The target was a thioesterase from Alphaproteobacteria.

Target sequence: MTRHPPGKRADYRWFHTITTRWMDNDVFAHVNNVNYFSYFDTAVTLYEMTEQVVGLLEGPVHCVVAEVACRYHASLAFPDVVHVGIRVASIGRSSVRYEIGVFRNDEDVASAEGHFVHVFVERGAQKPVRIPDDARAKLERIAATGDLLKDQ

Starting minibinder sequence: RSARIEATVEDDDEGKPILEFRAVFTDDPDDPDDPPVTFAEGIAAAFEFLAEFNAQRPRHVVLVVN

The two are predicted to dock like this:
Amino acid sequence: MTRHPPGKRADYRWFHTITTRWMDNDVFAHVNNVNYFSYFDTAVTLYEMTEQVVGLLEGPVHCVVAEVACRYHASLAFPDVVHVGIRVASIGRSSVRYEIGVFRNDEDVASAEGHFVHVFVERGAQKPVRIPDDARAKLERIAATGDLLKDQ
Amino acid sequence: RSARIEATVEDDDEGKPILEFRAVFTDDPDDPDDPPVTFAEGIAAAFEFLAEFNAQRPRHVVLVVN
Repeated sequence: MTRHPPGKRADYRWFHTITTRWMDNDVFAHVNNVNYFSYFDTAVTLYEMTEQVVGLLEGPVHCVVAEVACRYHASLAFPDVVHVGIRVASIGRSSVRYEIGVFRNDEDVASAEGHFVHVFVERGAQKPVRIPDDARAKLERIAATGDLLKDQ
Repeated sequence: RSARIEATVEDDDEGKPILEFRAVFTDDPDDPDDPPVTFAEGIAAAFEFLAEFNAQRPRHVVLVVN
């Protein structure tokens, strides 16, 4: 029987910082659980843009979301600063599984953890395609190491 | 073809409820003949599901969306 404790910042390989906004809160004064997916999407998209994994506006291939998951350990609320860490857990033919940790302010223990599966698709037709070799090489540079893979 | 949305609440070792959420929009993301359900439809369903889940707080719920 396994329970997975919250991860640490050192478990992740690439980071982006998001400042929360008042509108991120729901009526219970906490960031609505659905906004966590916006944070995931933002961080993954920025990684893919910054490292040129895909062309955002141009090129024959882009990414669509095939799966999202989140485990919520602690609440976020405005005006928290949100640090989103990502790593690559596995790379398939057309897909990549990112593991994501969300860190509140200066905390070293994740407030939430989850994953985001992107599928590389032909732009326009949205047909899954093999990940280009150069994109695959870039994804491998932020791969999870050793026992930190959560693909079980 | 369908999207699958799951949510569970499990207590940690100290009795604190921990929410887990997962939404899957394709059965095999590597199969060129199994494209994802459109992102907009899948995400809209996930938002509606998660909002209703928060209102009810059941221990485990599965929703299948076509």

All structures and binding changes here are a model's predictions, not measurements.

## Round 1: I18Y

With I18Y, predicted binding stayed about level with the starting design, which was retained. On the binder's second strand, both isoleucine and tyrosine rested against target Arg71, so the ring added no new partner. Nearby, binder Lys16 lost its hydrogen bond to the backbone of target His73.

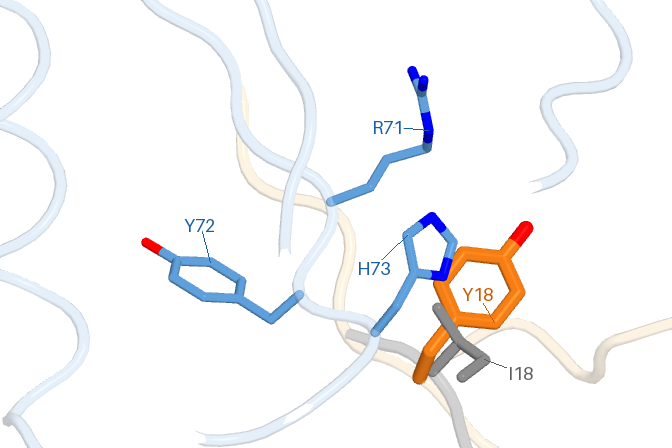
I18Y, with the old side chain in gray, the new one in orange, and target Arg71, Tyr72 and His73 in blue. Only one of the repeated predictions is pictured each time, with dashes for its possible hydrogen bonds; only those that persist from model to model count as bonds in the text.

## Round 2: E20K and D31E

For E20K with D31E, the prediction was much weaker binding. Binder Glu20, on the second strand, had formed a salt bridge with target Arg71, while Asp31, in a binder loop, had only grazed target Pro128. The variant could not be placed reliably. Lysine may have been repelled by the arginine, but neither mutation was tested alone.

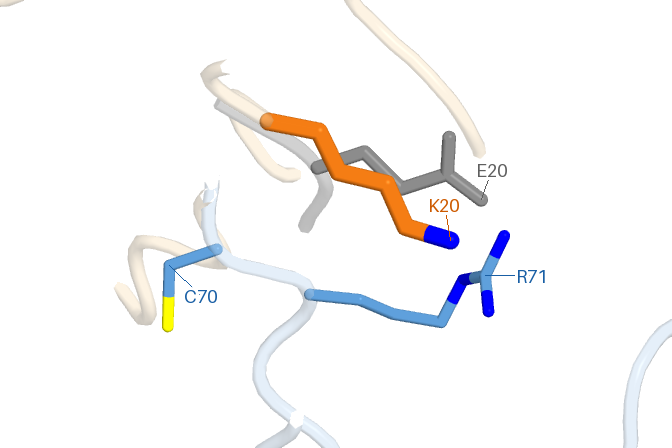
E20K overlaid on the earlier pose, beside target Cys70 and Arg71.

## Round 3: D30S and P36S

Pairing D30S with P36S brought a large predicted loss. Both sites lay in a binder loop, where Asp30 had hydrogen-bonded to the target backbone from Arg93 to Ser95, and Pro36 had leaned on target Val64 and Val119. Serine offers neither aspartate's charge nor proline's rigid nonpolar ring, though without a dependable pose the cause remained uncertain.

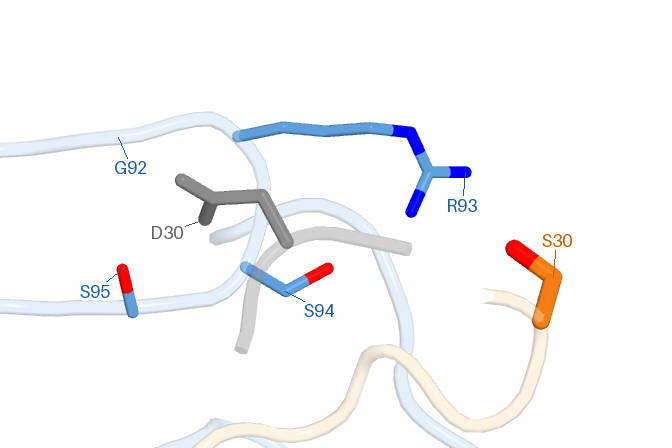
D30S overlaid on the earlier pose, near target Gly92 through Ser95.

## Round 4: D30I

Against the best design so far, D30I lost heavily on predicted affinity and gave no trustworthy pose. Isoleucine's side chain cannot make the hydrogen bonds that binder Asp30 had made with the target loop around Ser94. Their loss was a plausible cause.

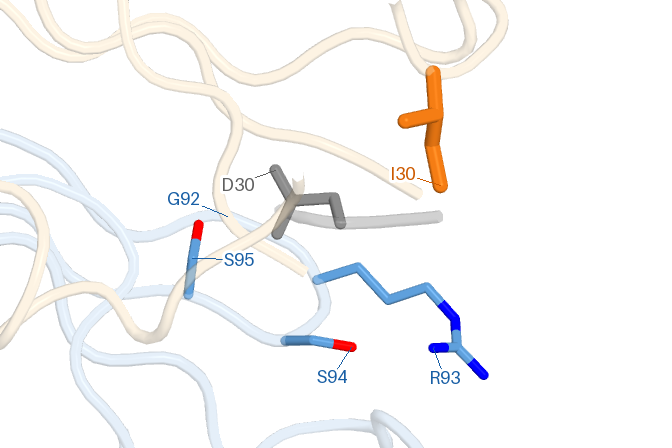
D30I superimposed on the earlier pose, with target Gly92 through Ser95.

## Round 5: F25K

With F25K, predicted binding deteriorated. Binder Phe25, on the second strand, had covered target Val65 and Ala66 and shared a backbone hydrogen bond with the latter. A charged lysine probably suited this nonpolar patch poorly, although the variant's placement was uncertain.

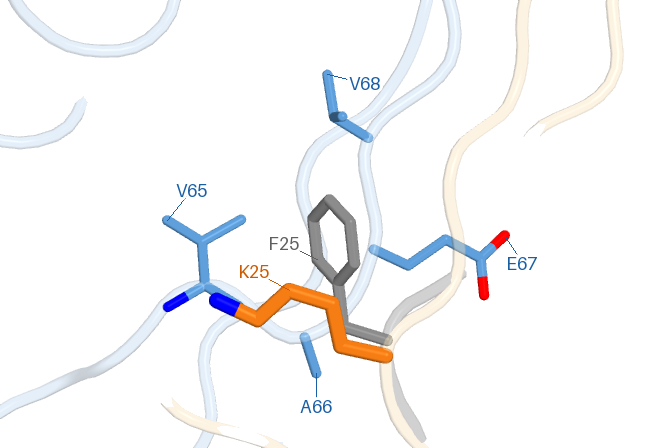
F25K beside target Val65 through Val68.

## Round 6: L19Y and T26F

For L19Y with T26F, the prediction was weaker binding, leaving the starting design in place. On the binder's second strand, Leu19 had met target Tyr72 through both packing and a backbone hydrogen bond, while Thr26 had hardly reached target Ala66. Either aromatic ring might have crowded the paired strands, but no reliable pose was available to show it.

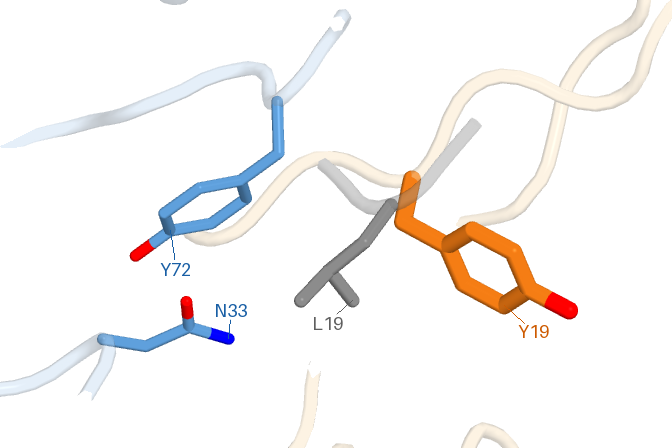
L19Y near target Asn33 and Tyr72.

## Round 7: A23M

A23M produced a large predicted gain and became the best design so far. Binder Ala23, midway along the second strand, had offered only a backbone hydrogen bond to target Val68. Methionine kept that bond and also nestled against target Phe37 and Val68, suggesting that its long, flexible side chain filled hydrophobic space that alanine left empty.

Other contacts shifted too. Binder Phe21 reached target Tyr72 and binder Pro32 reached target Pro128, while binder Ile18 eased away from target Arg71.

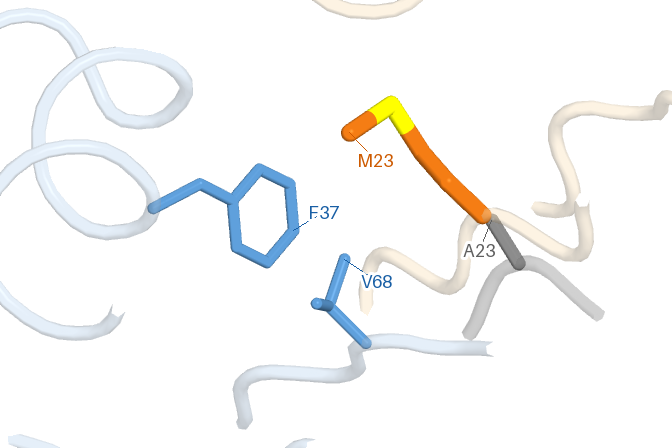
A23M with target Phe37 and Val68.

## Round 8: F39L

Against the new best design, F39L lost on predicted affinity. From the binder's first helix, Phe39 had spanned target Phe37, Asp41 and Val65. Leucine held on to target Val65 and picked up His118, but gave up the other two. The broader aromatic ring seemed better at bridging the target's helix and strand.

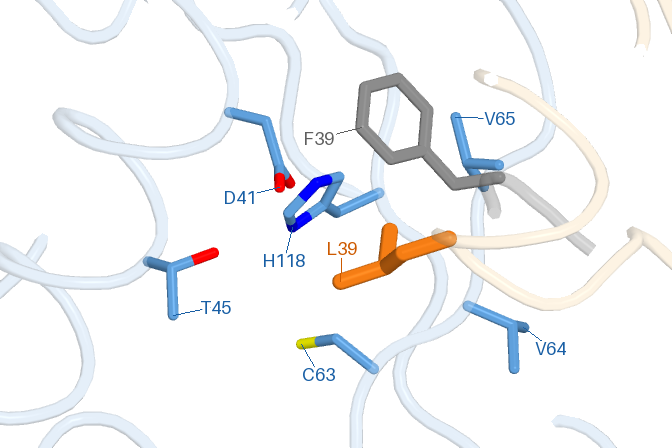
F39L, with the old binder overlaid on the new pose, near target Asp41, Val65 and His118.

## Round 9: F25Y

With F25Y, predicted binding fell sharply, and no convincing pose emerged. The mutation added only a hydroxyl to the binder ring that had lain over target Val65 and Ala66. Together with F25K, this suggested that the site tolerated polar groups poorly, even on an aromatic ring.

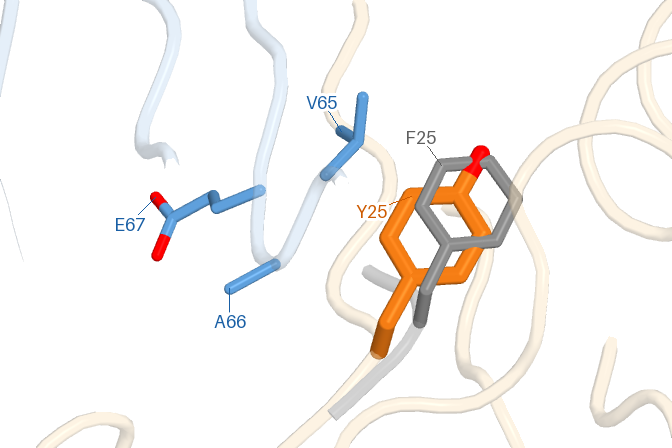
F25Y beside target Val65, Ala66 and Glu67.

## Round 10: I18V and L19F

For I18V with L19F, the prediction was much weaker binding. Local contacts did not explain it: binder residue 18 still skimmed the target, and Phe19 kept leucine's packing and backbone bond with target Tyr72. Farther away, binder Thr26, Pro32 and Phe39 lost contacts with target Ala66, Pro128 and Val65, respectively, hinting at a subtly altered fit.

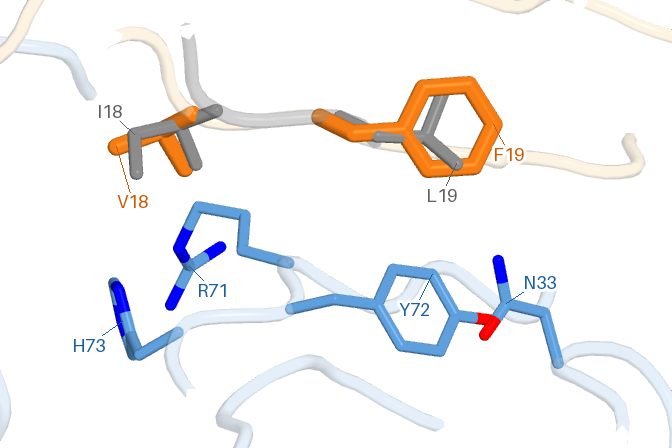
L19F and I18V near target Asn33, Arg71, Tyr72 and His73.

## Round 11: I18A and E20L

Combining I18A with E20L gave a large predicted loss and an unreliable pose. Binder Ile18 had been at the fringe of the interface, whereas Glu20 had lain against target Arg71. Removing a negative charge beside that arginine may have hurt, but the two mutations' effects could not be separated.

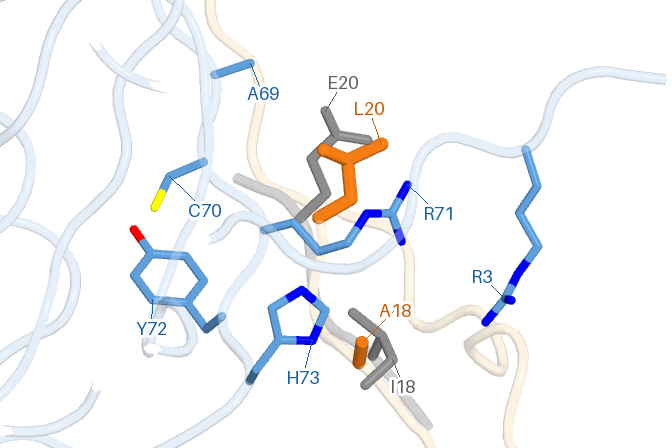
E20L and I18A with target Arg3 and Ala69 through His73.

## Round 12: I18R and F21I

Against the best design so far, I18R with F21I roughly tied on predicted affinity and was not kept. Binder Arg18 formed hydrogen bonds to target His73 while binder Lys16 lost its own, possibly an even trade. Along the same strand, Ile21 preserved phenylalanine's contacts with target Phe37 and Tyr72 and its backbone bond to Cys70.

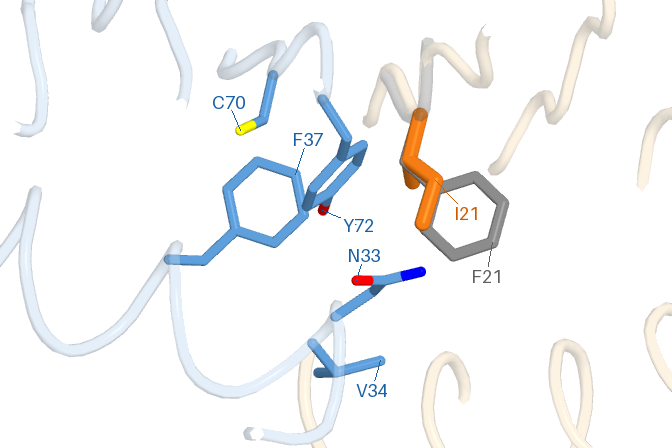
F21I among target Val34, Phe37, Cys70 and Tyr72.

## Round 13: P32V

With P32V, predicted binding deteriorated badly, and the binder's position became uncertain. Binder Pro32 had sat against target Pro128. Valine is also nonpolar, so the loss may have reflected proline's particular shape or its restraint of the loop backbone.

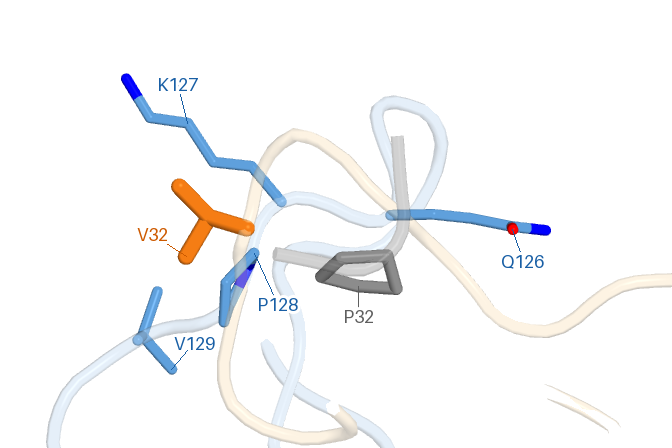
P32V overlaid on the earlier pose, near target Gln126 through Val129.

## Round 14: E20Q and D30L

For E20Q with D30L, the prediction was far weaker binding. Binder Gln20 still lay against target Arg71, but without a complementary charge. Binder Asp30 had hydrogen-bonded to target Ser94, whereas Leu30 found no lasting partner, and the pose shifted. The result echoed D30I, though either mutation could have contributed.

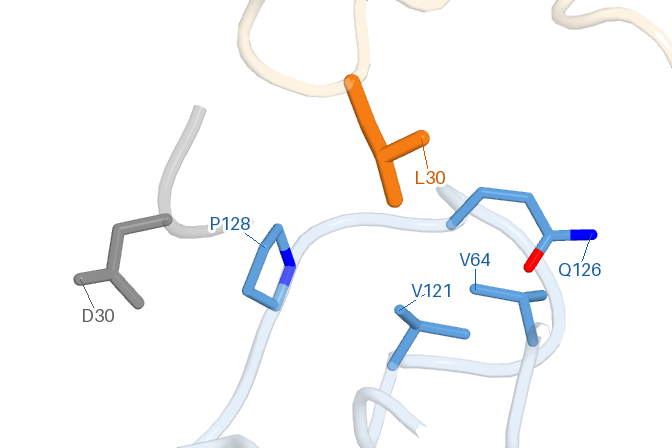
D30L, with the old binder overlaid on the new pose, near target Val64, Val121, Gln126 and Pro128.

## Round 15: R1G and D27Y

R1G with D27Y yielded a predicted gain, and both were carried forward alongside A23M. Neither binder loop position had made a stable target contact. Gly1 still made none, but Tyr27 settled against target Gln126 and hydrogen-bonded to its backbone.

Binder Asp30 gained a salt bridge to target Lys127, binder Pro29 replaced Pro32 against target Pro128, and binder Thr26 let go of target Ala66. Tyrosine looked the likelier contributor, but was not tested alone.

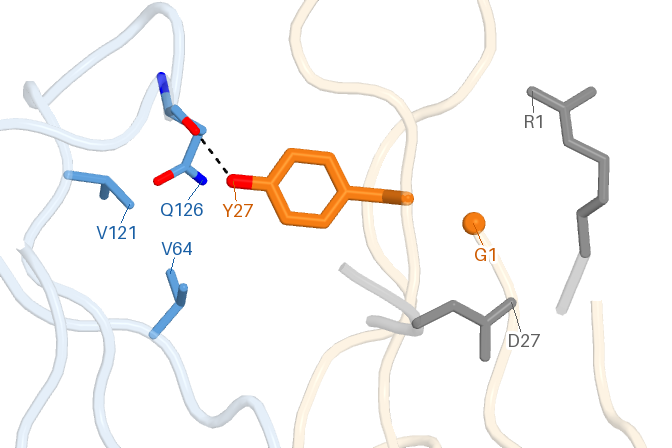
D27Y and R1G, with the old binder overlaid on the new pose and target Val64, Val121 and Gln126 shown.

## Round 16: F21I and V61A

Against the best design so far, F21I with V61A won by a wide margin on predicted affinity, and both were kept. Binder Ile21 retained contacts with target Phe37, Cys70 and Tyr72 but lacked phenylalanine's contact with Val34. Position 61, on the binder's third strand, had no consistent target contact before or after. Binder Phe39 exchanged target Phe116 for Val68.

These changes did not clearly explain the gain. F21I had only tied when paired with I18R in an earlier background, so neither mutation could take sole credit.

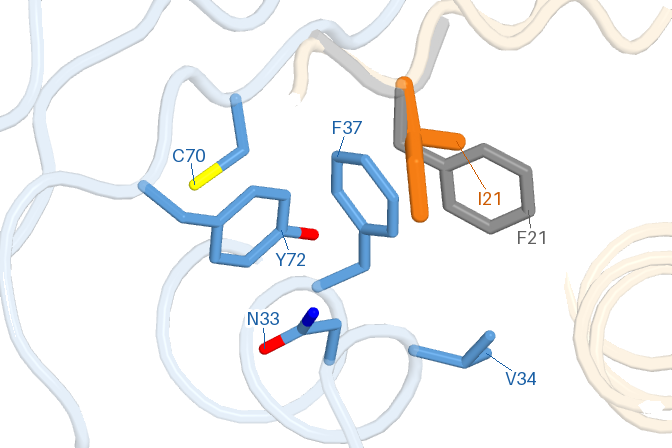
F21I surrounded by target Asn33, Val34, Phe37, Cys70 and Tyr72.

## Best design overall

The best design carried R1G, F21I, A23M, D27Y and V61A, and was predicted to bind far better than the start, with a confidently modelled interface.

Final sequence: GSARIEATVEDDDEGKPILEIRMVFTYDPDDPDDPPVTFAEGIAAAFEFLAEFNAQRPRHAVLVVN

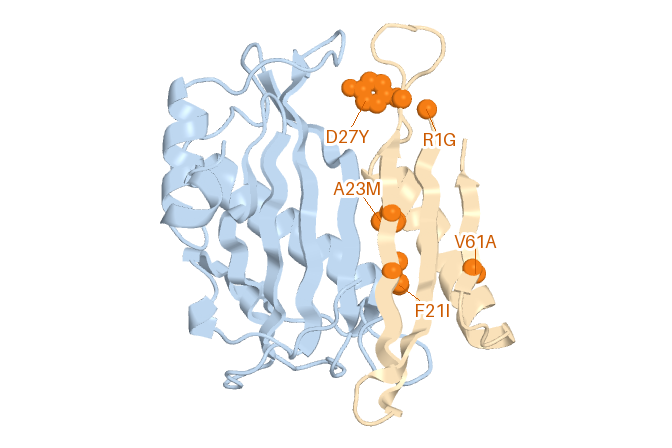
The final complex, with the target in pale blue, the binder in pale orange, and side chains that differ from the start as orange spheres.

## What the predictions favored

The predictions favored a binder strand whose residues 19, 21, 23 and 25 paired backbone to backbone with target Tyr72, Cys70, Val68 and Ala66. Nonpolar side chains suited these binder positions: leucine at 19, isoleucine or phenylalanine at 21, methionine at 23 (the clearest single gain) and phenylalanine at 25. On the binder helix, phenylalanine was preferred to leucine at 39, while Ile43, Ala46, Phe47 and Leu50 covered target Val34 but were never varied.

Around this core, the favored binder kept acidic Glu20 and Asp30 near target Arg71 and Lys127, placed Tyr27 against target Gln126, and retained its own Pro32. The predictions argued against polar groups at binder position 25, hydrophobic residues at 30 and valine at 32. Aromatic residues at 19 and replacements for Glu20 also fared poorly, though only paired mutations tested them.